Designing an antibody Fv against the flagellar protein FliT

A cysteine sits among leucines and charged side chains on a mostly helical face of FliT, a flagellar protein from a Verrucomicrobiota bacterium. The binder is an antibody Fv with a heavy chain (HC) and a light chain (LC). All structures and outcomes here are model predictions, untested by experiment.

Target: MDERQKLLRLLCVLRDLASTESQALRKGAFSQIDRIQVEKESVRTQIDELETLSEGEVSRHAGDEDVKQIVAQIMQMDRESNEHLLREMDALKVEADNQSQARTNIRRVQGAYTKRLSPVNWEAYT

Starting design: VH: EVQLVQSGAEVKKPGSSVKVSCKASGYTLTDLPIHWVRQAPGQSLEWIGYIESNINLLDYNQKFKNRATLTVDNPTNTAYMELSSLRSEDTAFYYCVNMTLALYYWGQGTLVTVSS VL: DIQLTQSPSTLSASVGDRVTITCRASESNDFGGISFLTWFQQKPGKAPKLLMYANSILESGVPSRFSGSGSGTEFTLTISSLQPDDFATYYCQQYYLFEVSFGQGTKVEVK

Numbering runs sequentially along each chain. Binder residues are marked HC or LC; unmarked residues belong to the target.

We begin with LC G33V in CDR-L1, where the glycine has no steady target contact. The predicted interface is better than that of the starting design, so this variant becomes the running best. The valine only grazes Glu39, which hardly explains the gain; it may help by restricting a flexible loop.

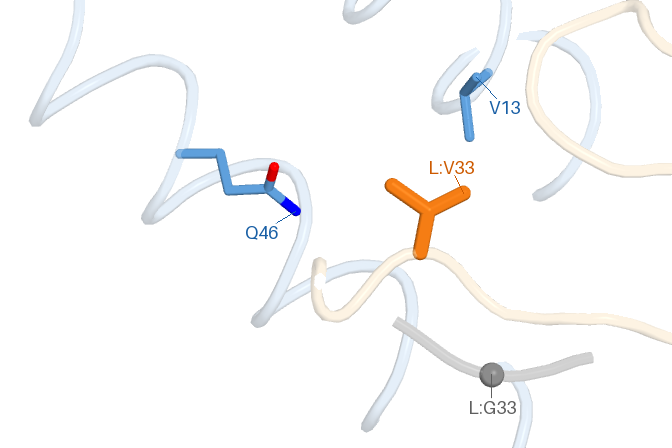
LC G33V near target Val13 and Gln46, with the old side chain gray, the new one orange and target residues blue. Throughout, dashed lines are the polar contacts of just the one model drawn; the text follows the consensus of the predictions, so the two can differ.

The next variant combines HC I55V, HC L58I and LC N55D. HC Ile55 rests against Asp66 and Ile70, HC Leu58 has no steady contact, and LC Asn55 brushes Arg35. I'd call the set about neutral for predicted binding, and it is not kept. The valine keeps both partners, HC Ile58 grazes Arg9, and LC Asp55 forms a salt bridge with Arg35. Exposed salt bridges often bring little, since both charges must shed water.

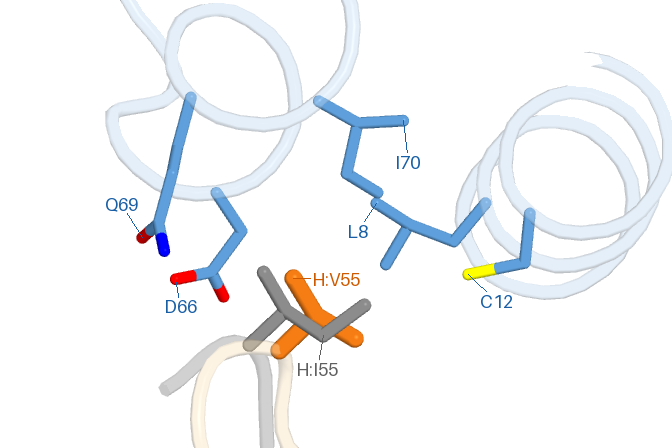
HC I55V with target Leu8, Cys12, Asp66 and Ile70.

Now consider HC E52W, HC N56K and LC N55W. HC Glu52 makes a salt bridge with Arg15, while HC Asn56 lightly touches Asp66 and LC Asn55 lightly touches Arg35. Predicted binding is greatly diminished. No reliable pose emerges; two bulky tryptophans may crowd the interface, but the substitutions cannot be judged separately.

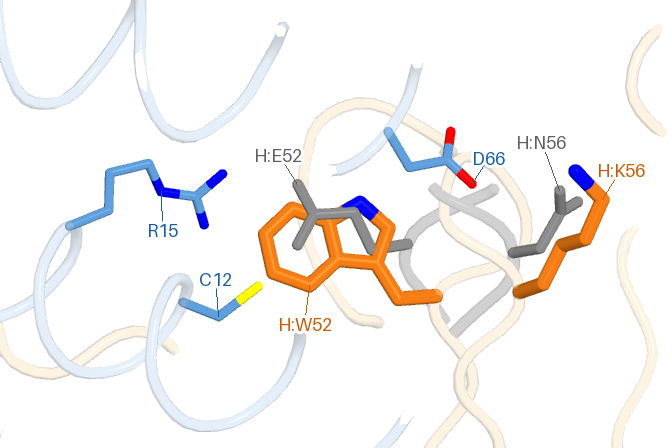
HC E52W and HC N56K with target Cys12, Arg15 and Asp66.

HC L101V and HC L103V alter CDR-H3 leucines lying against Asp16 and Gln23, respectively, and come with LC L58Y, where the leucine skims Lys27. The modelled interface is worse than that of the running best. HC Val101 meets Asp16 and Leu17, but HC Val103 barely reaches Gln23 and LC Tyr58 only brushes Gln32. The pose shifts, adding bonds to Arg9 while LC Phe36 leaves Ile36. Shorter side chains may seat CDR-H3 less well.

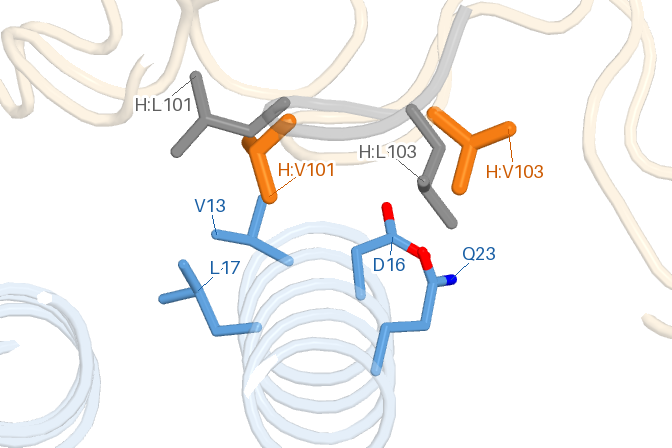
HC L101V and HC L103V with target Val13, Asp16, Leu17 and Gln23.

LC I57Y replaces a CDR-L2 isoleucine packed against Gln32. I'd call it a loser for predicted binding. The tyrosine still meets Gln32, and LC Phe31 gains packing on Gln46, but LC Tyr53 loses its packing on Thr20. The larger ring probably disturbs the neighboring fit.

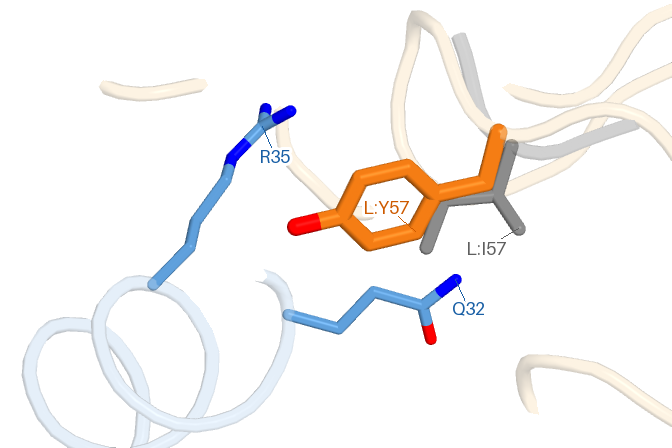
LC I57Y with target Gln32 and Arg35.

Next come HC I55Y, HC A102S and LC G32N. HC Ile55 lies against Asp66 and Ile70, HC Ala102 against Thr20, and LC Gly32 has no steady partner. Predicted binding is enhanced, and this variant becomes the running best. The tyrosine extends its packing to Leu8 and Cys12, the serine adds hydrogen bonds to Thr20 and Gln23, and the asparagine makes no steady contact. Nearby, HC Asn56 and HC Leu57 engage Gln5, the latter leaving Leu8, and the salt bridges from HC Glu52 to Arg15 and HC Asp59 to Arg9 disappear. Covering nonpolar surface and pairing a small hydroxyl plausibly outweigh those losses, though no single substitution can take the credit.

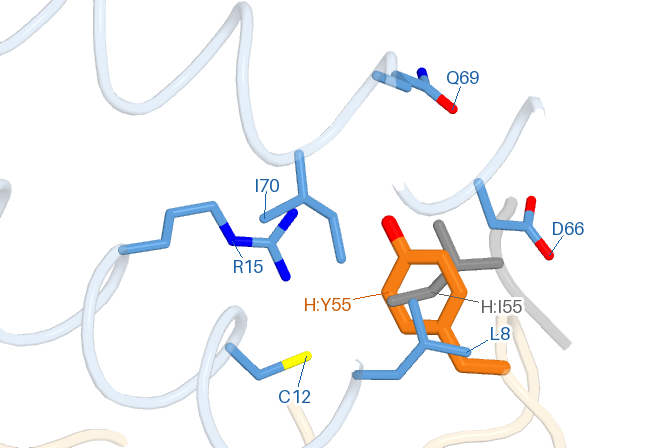
HC I55Y with target Leu8, Cys12, Arg15, Asp66 and Ile70.

LC S56Y changes a CDR-L2 serine that hydrogen-bonds to Gln32. The interface is predicted to be worse than that of the running best. The ring merely packs against Gln32, and the bonds from HC Asn56 to Gln5 and HC Ser102 to Thr20 also go. A short hydroxyl side chain seems better placed to pair with this amide.

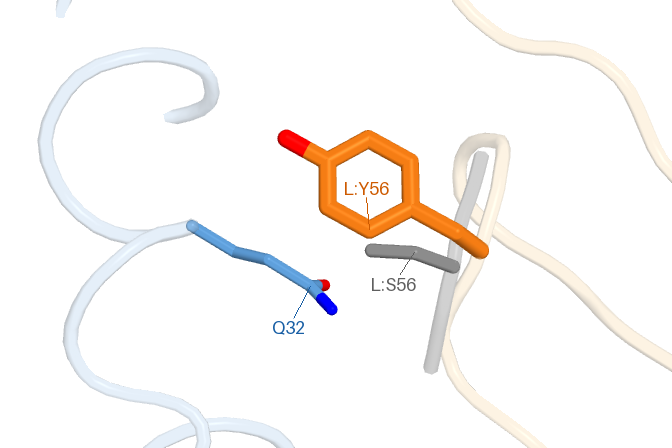
LC S56Y with target Gln32.

Another variant joins HC Y50I, HC Y55R and HC L101Y. HC Tyr50 grazes Arg9, HC Tyr55 covers the patch around Cys12, and HC Leu101 packs against Asp16 and Leu17, with a backbone hydrogen bond to Asp16. I'd call this a heavy loser for predicted binding. The model finds no trustworthy pose. Charge on a largely nonpolar patch and extra bulk in CDR-H3 are both plausible causes.

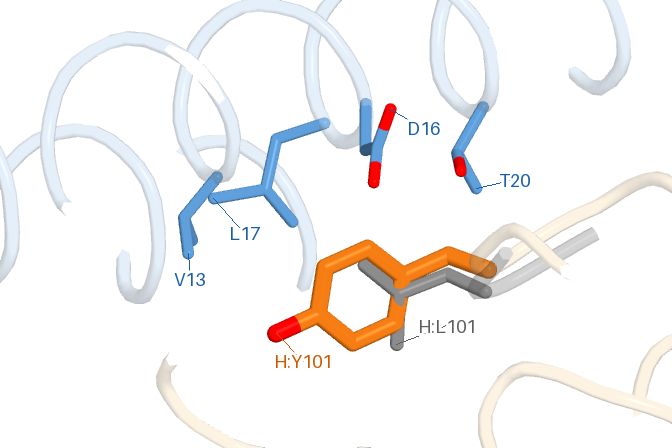
HC L101Y with target Val13, Asp16, Leu17 and Thr20.

Now take HC L57F, HC S102T and LC A54L. HC Leu57 rests on Gln5 and Arg9, HC Ser102 bonds to Thr20 and Gln23, and LC Ala54 brushes Thr20 and Gln32. Computed binding is diminished. The phenylalanine adds Leu8 and the leucine reaches Leu17 and Arg35, but the threonine loses the Gln23 bond. The pose shifts, and LC Phe36 trades Ile36 and Glu39 for Val13. The added bulk may displace established contacts.

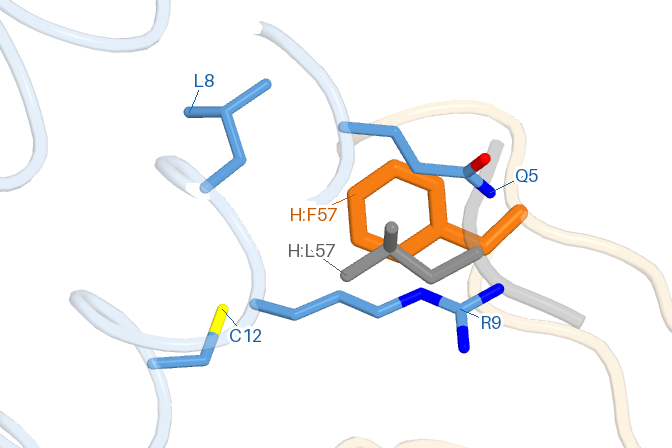
HC L57F with target Gln5, Leu8, Arg9 and Cys12.

HC N54D and HC N56G arrive with LC Y53L. HC Asn54 skims Asp66, HC Asn56 makes a backbone hydrogen bond with Gln5, and the framework residue LC Tyr53 packs on Thr20 while bonding to Gln23 and Lys27. The predicted interface is far worse than that of the running best. LC Leu53 holds no steady contact, the glycine only grazes Gln5, and the aspartate sits by the like-charged Asp66. LC Ile57 also leaves Ala24 and Ala29. Losing the tyrosine's reach and hydroxyl probably contributes.

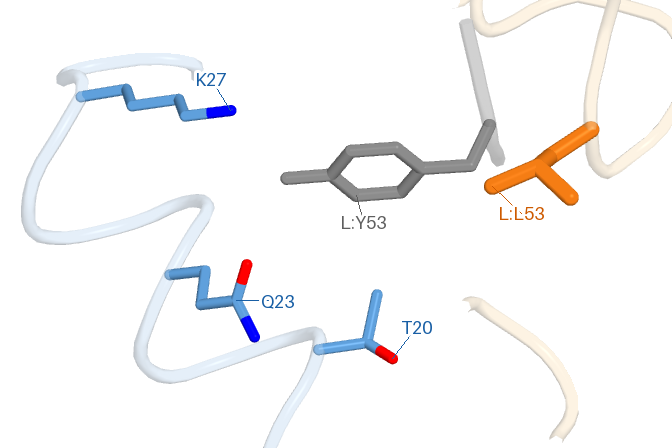
LC Y53L with target Thr20, Gln23 and Lys27.

LC S60T alters a serine in faint contact with Lys27. I'd call it roughly neutral for predicted binding, and the serine stays. Threonine touches Lys27 just as lightly, so its methyl group apparently has little to do at this edge.

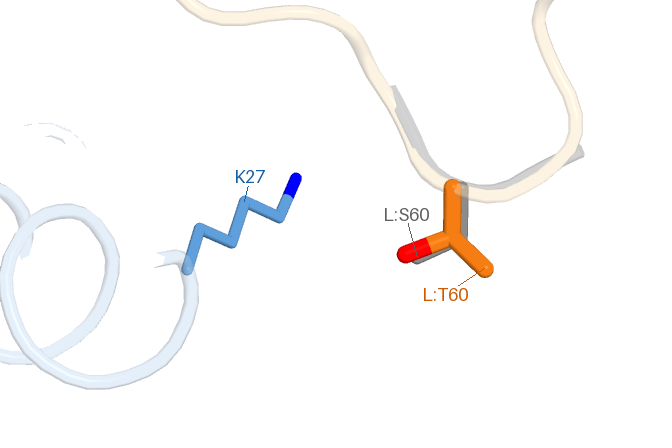
LC S60T with target Lys27.

Here we examine LC Y53L, LC S56T and LC F98E. LC Tyr53 engages Thr20, Gln23 and Lys27, LC Ser56 bonds to Gln32, and LC Phe98 in CDR-L3 lies against Arg9 and Cys12. Modelled binding is sharply diminished. The threonine preserves the Gln32 bond, but the leucine barely reaches Gln23 and the glutamate lands near Asp16. Repulsion and the loss of two rings likely outweigh the returning salt bridge between HC Glu52 and Arg15.

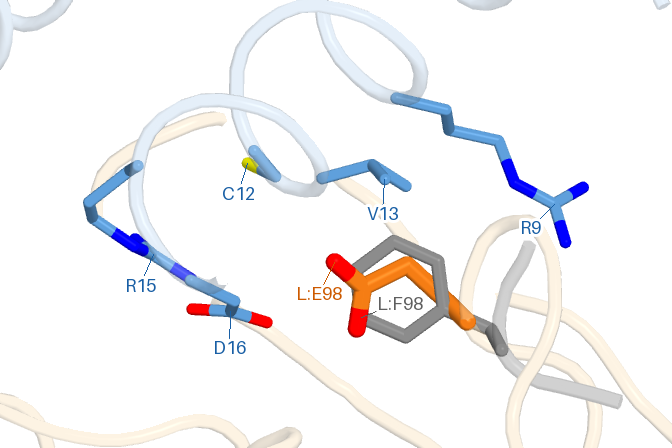
LC F98E with target Arg9, Cys12, Val13, Arg15 and Asp16.

HC L57I, HC L101V and LC I57L exchange one aliphatic shape for another. HC Leu57 contacts Gln5 and Arg9, HC Leu101 contacts Asp16 and Leu17, and LC Ile57 contacts Ala24, Ala29 and Gln32. The computed interface is far worse than that of the running best. HC Ile57 moves to Leu8, HC Val101 only brushes Asp16 and Thr20, and LC Leu57 retains just Gln32. CDR-L3 also loses packing on Cys12 and Val13. Side-chain shape seems to matter even when the chemistry is conserved.

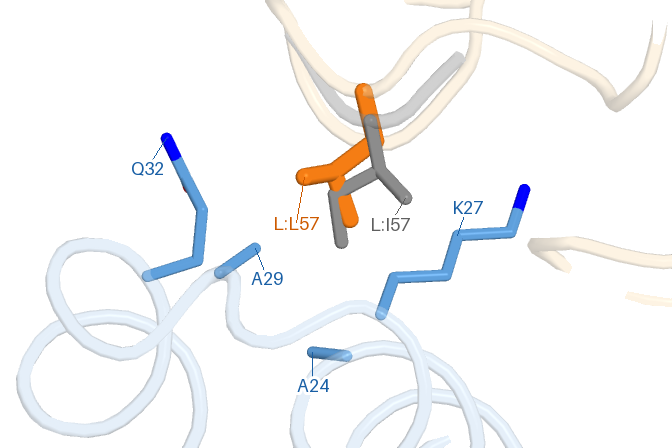
LC I57L with target Ala24, Lys27, Ala29 and Gln32.

HC L57R changes the leucine lying against Gln5 and Arg9, this time alone. I'd call it a major loser for predicted binding. No dependable pose remains, perhaps because the new positive charge is repelled by Arg9.

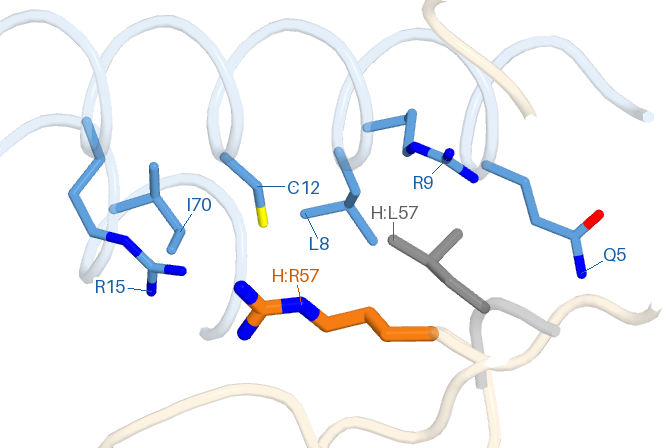
HC L57R with target Gln5, Leu8, Arg9, Cys12 and Arg15.

Consider LC F31E, at a CDR-L1 phenylalanine with no steady contact in the running best. Predicted binding is essentially unaffected, and the substitution is not kept. The glutamate finds no partner either, which probably explains why such a drastic change is tolerated.

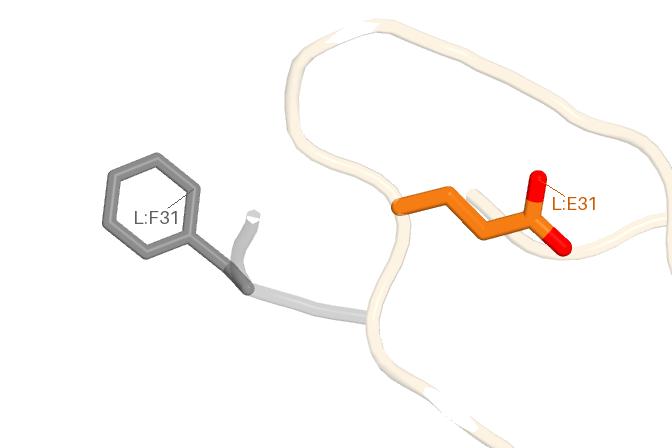
LC F31E, with no target residue close enough to be drawn.

The overall best design carries HC I55Y, HC A102S, LC G32N and LC G33V. It is predicted to bind far better than the starting design, with a confidently modelled interface.

Final design: VH: EVQLVQSGAEVKKPGSSVKVSCKASGYTLTDLPIHWVRQAPGQSLEWIGYIESNYNLLDYNQKFKNRATLTVDNPTNTAYMELSSLRSEDTAFYYCVNMTLSLYYWGQGTLVTVSS VL: DIQLTQSPSTLSASVGDRVTITCRASESNDFNVISFLTWFQQKPGKAPKLLMYANSILESGVPSRFSGSGSGTEFTLTISSLQPDDFATYYCQQYYLFEVSFGQGTKVEVK

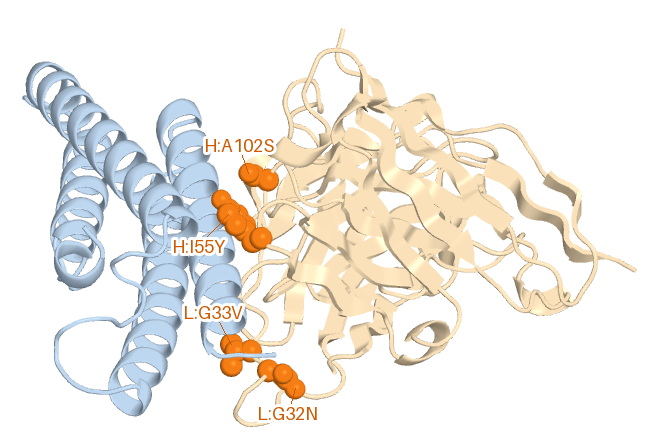
The final complex, with the target pale blue, the binder pale orange and side chains that differ from the start as orange spheres.

The predictions favor aromatic cover around Cys12, with HC Tyr55 spanning Leu8, Cys12, Asp66 and Ile70, and LC Phe98 meeting Arg9 and Cys12. They favor leucine at HC 57 beside Gln5 and Arg9, and at HC 101 against Asp16 and Leu17. Thr20, Gln23 and Lys27 suit hydroxyl partners, a small serine at HC 102 and a long tyrosine at LC 53. Near Gln32, they favor serine at LC 56 and isoleucine at LC 57. LC Phe36 and LC Leu97, never substituted, add packing around Ile36 and Val13, and valine is preferred to glycine at LC 33.

The clearest things to avoid, each tried alone, are arginine at HC 57 and tyrosine at LC 56 or LC 57. Combined substitutions also caution against an acid near Asp16, removing LC Tyr53 and shortening HC Leu101. Overall, the predictions reward close packing and well-placed hydrogen bonds more than added salt bridges.